Q: The target is a bacterial ribosomal-protein-serine acetyltransferase: MFSRQVTDQITLRLALPFYAEPLFRLTDENRGYLRRWLPWLDAVTEVDQTRRFLVAQLDRFAKGDALCVLIFWEHELIGVAGFHTIDATNQIGTIGYWLAEAFTGRGIMTHVVQSLIDVGQQYYWLQRFEIRCAVDNHASRAIPERLGFKLEGVLQRAEKIYGRWHDMAVYALLRSPPR

The starting nanobody is: EVQLVESGGGLVQPGGSLRLSCAASGRTISNYVLAWYRQAPGKGRELVAGISDNGSTEYADSVKGRFTISRDNAKNTLYLQMNSLRPEDTAVYYCAAVNTRHWWFVFQFPKLFDYWGQGTLVTVSS

Co-folded model of the target and the binder:
């Protein structure tokens, strides 16, 4: 429901609260892998916390401040992507994503991020797309690199995750809105 | 390396208003997620309001329509406008900040905030 086809196998669905249980299960099954780069994994221990997150994303979607989508491979939920922030004044979208470990290394997220760029251009009139990755997260960095983002710099000690500071690579892609 | 100092607390009658300020120093907070929490005697800290770096806001149900969170990045300052105050709003109010691009869960979990002020007392009493 409320979806965008990306490939024959990849569908993006709007993140709705009734996905709370499968999203929590996916998070729970991938904790060890995801917590390396995401600071909130240990705090999310109940489905209701995931449901509250999904409700909050709908509120931001309604305001035009964010867009959170769920990634499906055929009928299986495999990850999350979207715009963490949409700055309508400056026409900037900041993209974030994660994927279940079992589905990494297949080019899936590259297709997803390209589709988000298309959505941002067409429906939000965005002209600048940003992705920030920890410098040593080479898998995550490969995605903006494949899509032709430019590395604009490195922010030192930009994020603390479970007691460890990470330097963050800042990637940007410039686009004009379609007519 | 970010220091937060709250001000504007005090004694106020029910139905009254107060404006809390939280001045930040050490670093600019323009990319920080900011929040107000409060703690009444004998209770845990609870979210009052949060504001992201792009200005998106979240409020506790108990304060919706009465309180307004805002930020002024040029002054490196967070605000809480509190209207129609009730005795149950009596608490120590804390300012909190964290620099993370994963802010979407952070308001649920006070422990994810790296920086906290010392608090300012608000007493609502006849």
């Amino acid at each position: 429901m409320f979806s965008r086809q990306v490939t024959d196998q990849i569908t993006l669905r709007l993140a709705l609260p009734f996905y709370a249980e499968p999203l929590f299960r996916l998070t729970d099954e991938n904790r060890g892998y995801l917590r390396r780069w995401l600071p909130w994994l240990d705090a999310v221990t109940e489905v209701d916390q995931t449901r509250r997150f999904l409700v909050a994303q709908l509120d931001r979607f309604a305001k035009g401040d964010a867009l959170c989508v769920l990634i499906f491979w055929e009928h299986e939920l495999i990850g999350v992507a979207g715009f963490h922030t949409i700055d309508a004044t400056n026409q900037i979208g900041t993209i974030g994503y994660w994927l279940a470990e079992a589905f990494t290394g297949r080019g899936i997220m590259t297709h997803v991020v390209q589709s988000l760029i298309d959505v941002g251009q067409q429906y939000y009139w965005l002209q600048r797309f940003e992705i920030r990755c920890a410098v040593d997260n080479h898998a995550s960095r490969a995605i903006p690199e494949r899509l032709g983002f430019k590395l604009e710099g490195v922010l030192q000690r930009a994020e603390k995750i479970y007691g460890r500071w990470h330097d963050m690579a800042v990637y940007a892609l410039l686009r004009s809105p379609p007519r | 390396e970010v220091q937060l100092v709250e001000s504007g607390g005090g004694l106020v009658q029910p139905g009254g208003s107060l404006r809390l300020s939280c001045a930040a120093s050490g670093r600019t907070i323009s990319n920080y997620v900011l929040a107000w929490y409060r703690q009444a005697p004998g209770k845990g800290r609870e979210l009052v309001a949060g504001i992201s770096d792009n200005g998106s806001t979240e409020y506790a149900d108990s304060v919706k329509g009465r309180f307004t969170i805002s930020r002024d990045n040029a002054k490196n300052t967070l605000y809480l406008q509190m209207n129609s105050l009730r005795p149950e709003d009596t608490a120590v109010y804390y300012c909190a900040a964290v620099n993370t691009r994963h802010w979407w869960f952070v308001f649920q979990f006070p422990k994810l905030f790296d920086y906290w002020g010392q608090g300012t007392l608000v007493t609502v009493s006849s």

Where do they meet?

A: The nanobody's CDR3 loop lies against a hydrophobic patch around target Trp40, Val44 and Phe53, and reaches strands carrying His84, Arg132 and Glu159. CDR2 sits near target Thr85. Numbering is sequential along each chain, not by an antibody scheme. Every structure and effect on binding here is computed rather than measured.

Q: What does the first step, R101G in CDR3, do?

A: Binder Arg101 hydrogen-bonds to target His84 and Arg132 and rests against Met168. The prediction is essentially unchanged, so the start remains the running best. Glycine only grazes the target, but neighbouring binder residues gain contacts, which may compensate.

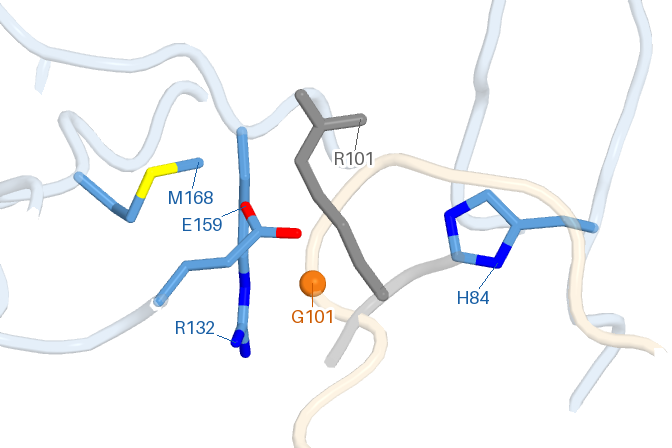
R101G is shown near target His84, Arg132 and Glu159, with the old side chain gray, the new one orange and target residues blue. The close-ups each come from a single predicted structure, whose polar contacts are dashed; only those that persist from model to model count as bonds in the text.

Q: And F109W, further along CDR3?

A: Binder Phe109 sits against target Ala43, Val44 and Gln49. The variant ranks lower. It has no reliable pose, so crowding by the larger ring is only a guess.

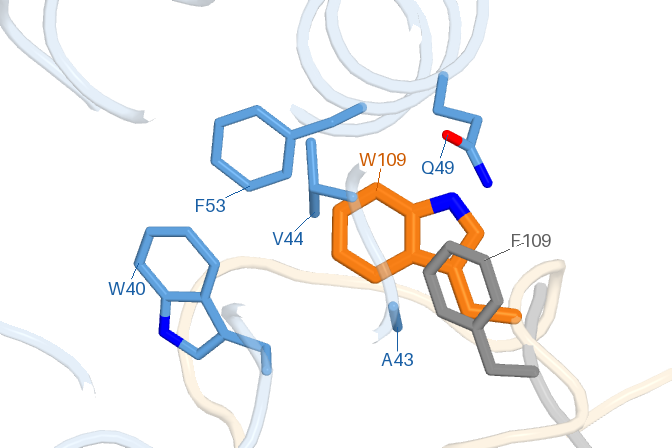
F109W is shown with target Ala43, Val44 and Gln49.

Q: What about F105P?

A: Binder Phe105 nestles among target Trp40, Val44 and Phe53. The modelled interface deteriorates. The new contacts are uncertain, but proline probably sacrifices aromatic packing and constrains the loop.

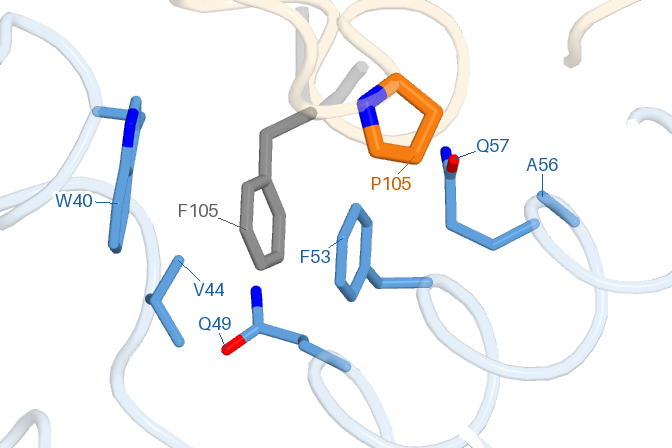
F105P is shown with target Trp40, Val44 and Phe53.

Q: How does D114G fare?

A: Binder Asp114, late in CDR3, only brushes target Lys160. The substitution comes out behind in the prediction, with no dependable placement. So faint a contact does not explain the result; glycine may loosen the loop.

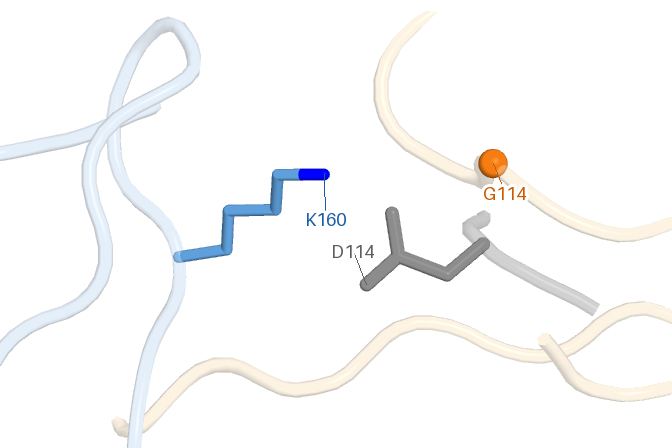
D114G is shown beside target Lys160.

Q: What happens with R101S?

A: Binder Arg101 again starts against target His84, Arg132 and Met168. The modelled interface improves, making this the running best. Serine still touches target Arg132, and its backbone hydrogen-bonds to Glu159, while binder Trp104 gains contact with target Ala81. Since glycine only tied, shedding bulk seems insufficient; serine may set the backbone for that bond.

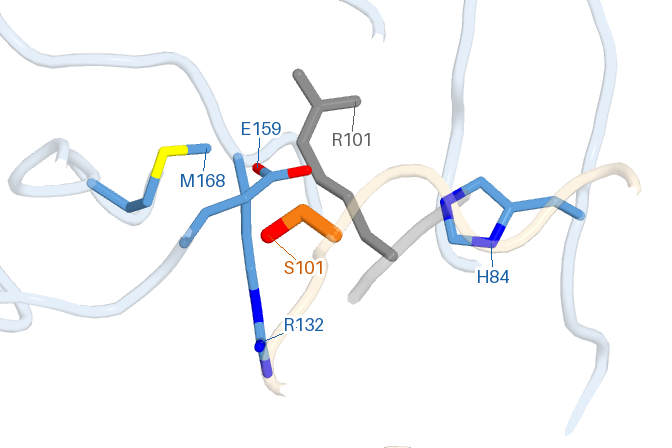
R101S is shown with target His84, Arg132 and Glu159.

Q: And E58D, in CDR2?

A: Binder Glu58 makes only glancing contact with target Ala56. By the model, the variant is less likely to bind than the running best. Its pose is unresolved, and the contacts offer no explanation.

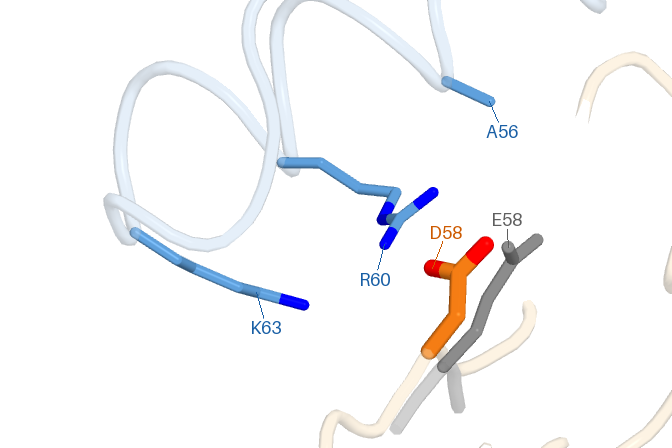
E58D is shown near target Ala56, Arg60 and Lys63.

Q: What of T100V together with W104Y?

A: In CDR3, Thr100 hydrogen-bonds to target Glu159, and Trp104 lies against target Phe53, Val80, Ala81 and His84. The pair ranks lower, without a trustworthy structure. Valine lacks the hydroxyl and tyrosine has a smaller ring, so either could be responsible.

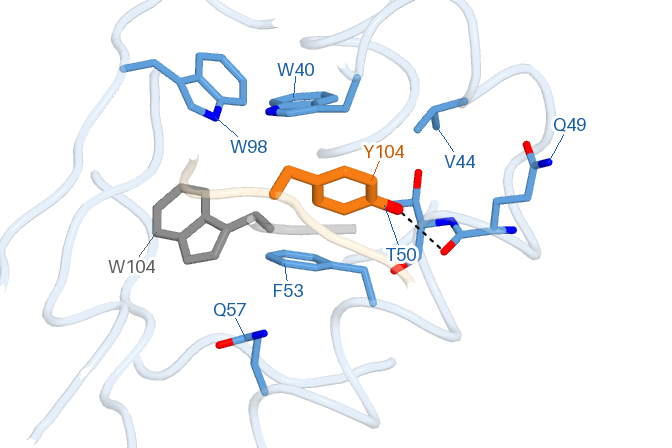
W104Y is shown with target Trp40, Phe53 and Trp98.

Q: What does N54R do?

A: Binder Asn54, in CDR2, touches and hydrogen-bonds to target Thr85. The substitution is predicted to stabilize the complex and joins R101S in the running best. Arginine lies along target Thr85 and Ile92 and forms salt bridges with Asp87 and Glu130. Its length and positive charge probably suit these acidic groups.

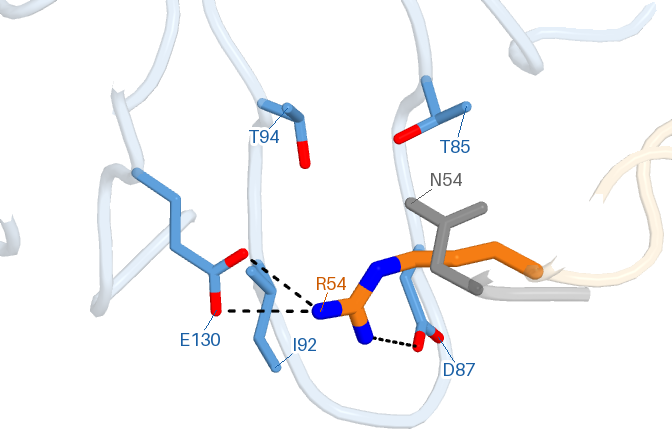
N54R is shown with target Thr85, Asp87, Ile92 and Glu130.

Q: How about W104M with L112I?

A: Binder Trp104 now hydrogen-bonds to target His84 besides its packing, and binder Leu112 leans on target Trp40. This step comes out far behind in the prediction. No pose is secure; losing the indole ring is a plausible cause, but the two substitutions cannot be separated.

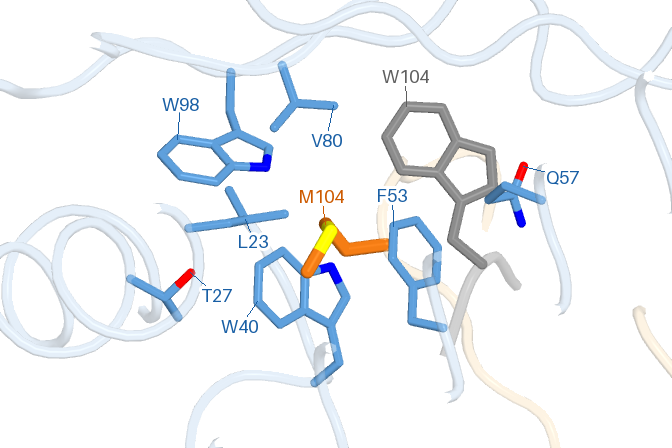
W104M is shown with target Trp40, Phe53, Val80 and Trp98.

Q: And F105Y?

A: Binder Phe105 contacts target Trp40, Val44, Thr50 and Phe53. The variant ranks higher and becomes the running best. Tyrosine keeps all that packing and adds a hydrogen bond to target Thr50. Unlike proline, it preserves the aromatic ring, and its hydroxyl apparently finds a partner at the patch's edge.

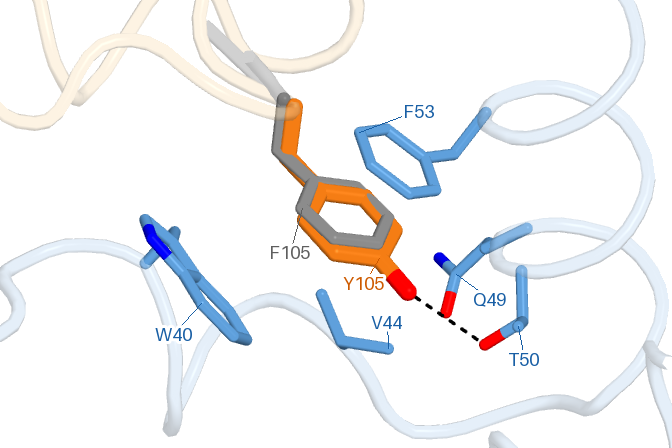
F105Y is shown with target Trp40, Val44, Thr50 and Phe53.

Q: What about N31T, in CDR1?

A: Binder Asn31 hydrogen-bonds to target Arg132. The ranking stays about level, and the substitution is not carried forward from this step. Threonine makes no lasting target contact, suggesting that the bond contributes little.

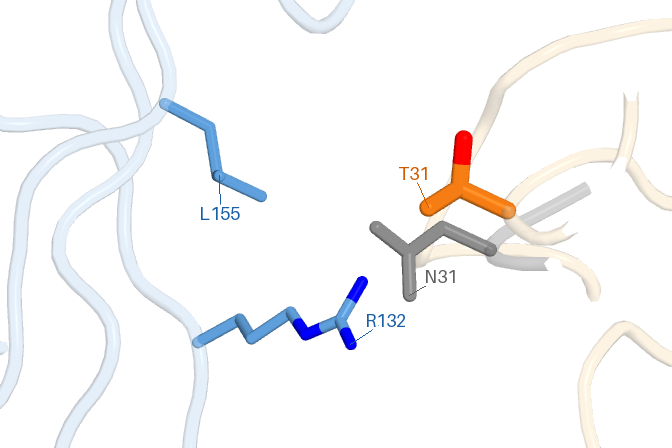
N31T is shown near target Arg132 and Leu155.

Q: What does W104V do?

A: Binder Trp104 fits among target Phe53, Val80, Ala81, His84 and Gly96, hydrogen-bonding to the histidine. The modelled interface deteriorates sharply. Valine touches only target Phe53 and Gln57, and CDR2 loses hydrogen bonds to target Lys63 and Asp65. A short, branched side chain probably cannot reach the strands lining this pocket.

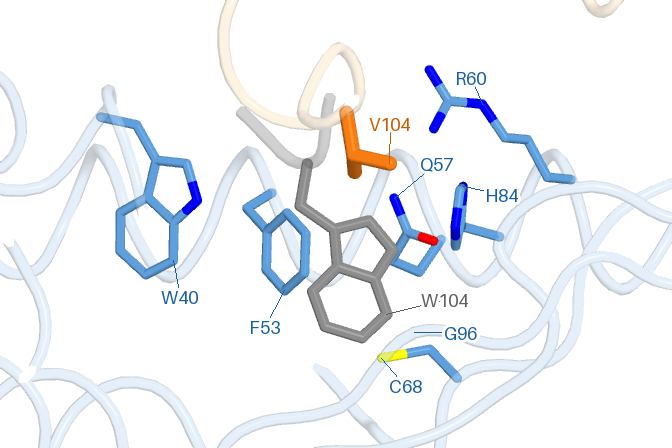
W104V is shown with target Phe53, Gln57, His84 and Gly96.

Q: And Q108N?

A: Binder Gln108 hydrogen-bonds to target Arg52 and the backbone of Gln49. The model makes this variant far less likely to bind. Its geometry is uncertain, but the same amide on a chain one carbon shorter may fall short of the target helix.

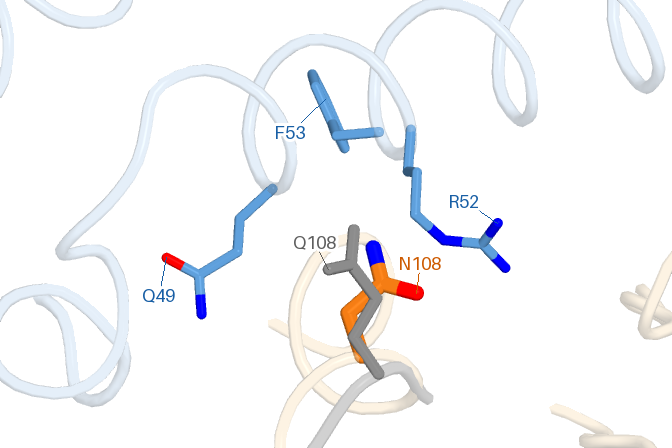
Q108N is shown with target Gln49, Arg52 and Phe53.

Q: How do N99R and H102W fare together?

A: Binder Asn99 hydrogen-bonds to the backbone of target Ala158; binder His102 touches target Leu38 and Pro39 and bonds to Glu159. The pair is predicted to destabilize the complex. Arginine bonds to the backbone of target Arg157 instead, while tryptophan spreads onto target Trp40, His84 and Trp98 but gives up the Glu159 bond. CDR2 also loses hydrogen bonds. Extra packing may not repay these polar losses, though neither substitution can be blamed alone.

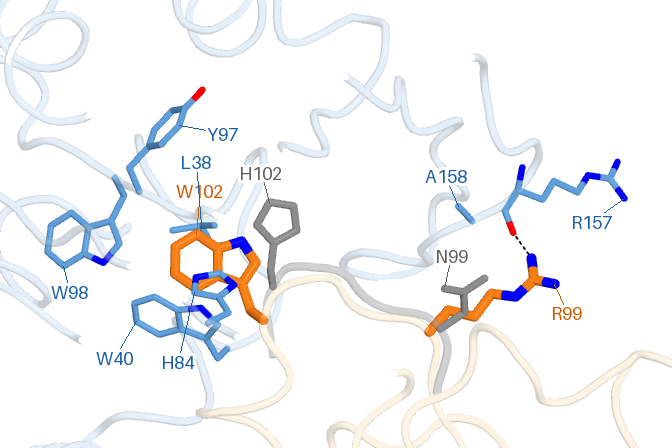
H102W and N99R are shown with target Leu38, Trp40, Arg157 and Ala158.

Q: What about W104F?

A: Binder Trp104 spans its pocket from target Phe53 to His84. The variant ranks lower. Phenylalanine contacts target Trp40, Phe53, Val80 and Trp98, but no longer His84. An aromatic ring seems a partial substitute, lacking tryptophan's reach and hydrogen-bond donor.

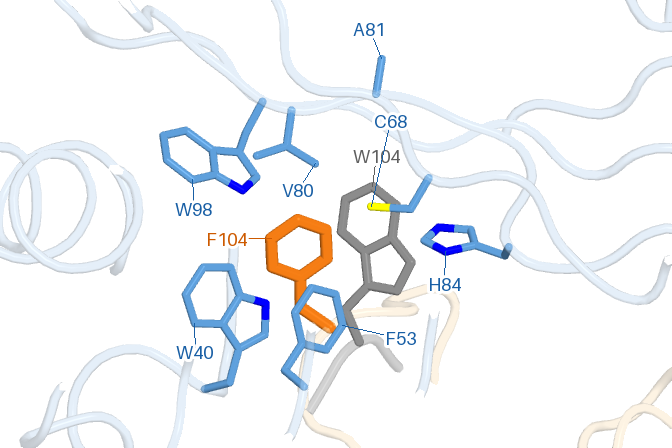
W104F is shown with target Phe53, Val80, His84 and Trp98.

Q: And N31T combined with W103Y?

A: Binder Asn31 bonds to target Arg132, and binder Trp103 rests on target Arg60 and His84. The pair comes out ahead in the prediction, and both are kept. Thr31 again has no steady partner, while Tyr103 lies against target His84 and Thr85. Binder His102 gains a bond to the backbone of target Trp37, and binder Trp104 adds contacts with target Cys68 and Tyr97, although binder Asn99 loses its hydrogen bond. Because N31T alone was neutral, W103Y probably drives the gain, perhaps by letting its neighbours settle closer.

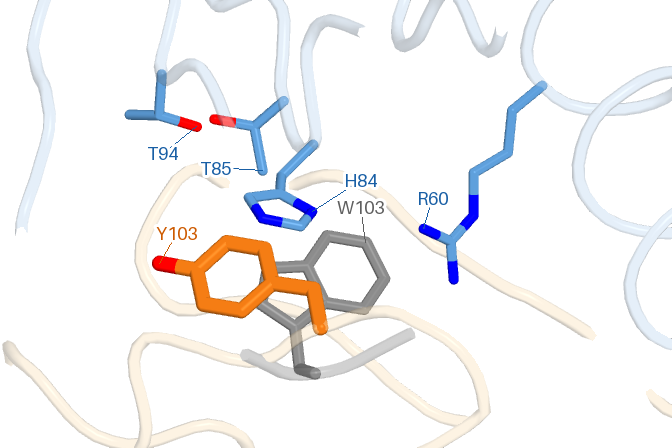
W103Y is shown with target Arg60, His84 and Thr85.

Q: Which design is best overall?

A: The one carrying N31T, N54R, R101S, W103Y and F105Y. It ranks far higher than the start, with a confidently predicted interface: EVQLVESGGGLVQPGGSLRLSCAASGRTISTYVLAWYRQAPGKGRELVAGISDRGSTEYADSVKGRFTISRDNAKNTLYLQMNSLRPEDTAVYYCAAVNTSHYWYVFQFPKLFDYWGQGTLVTVSS

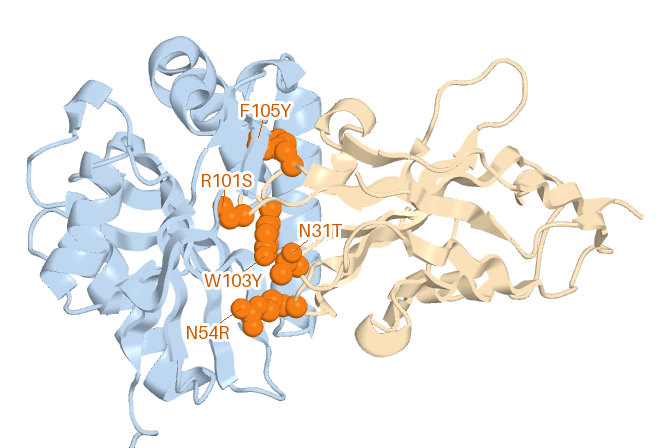
The final complex is shown with the target pale blue, the binder pale orange and side chains that differ from the start as orange spheres.

Q: What does this target want from a binder?

A: The predictions favor an aromatic CDR3 core: tryptophan at 104 between target Phe53 and His84, tyrosine at 105 bonding to target Thr50, phenylalanine at 109 against target Val44, and probably tyrosine at 103. Around it, they favor polar side chains of suitable length: serine at 101 near target Glu159, glutamine at 108 reaching target Gln49, and arginine at 54 facing target Glu130.

They disfavor shrinking binder positions 104 or 108, tryptophan at 109 and proline at 105. Even binder Glu58 and Asp114, which hardly meet the target, should not be assumed free to change.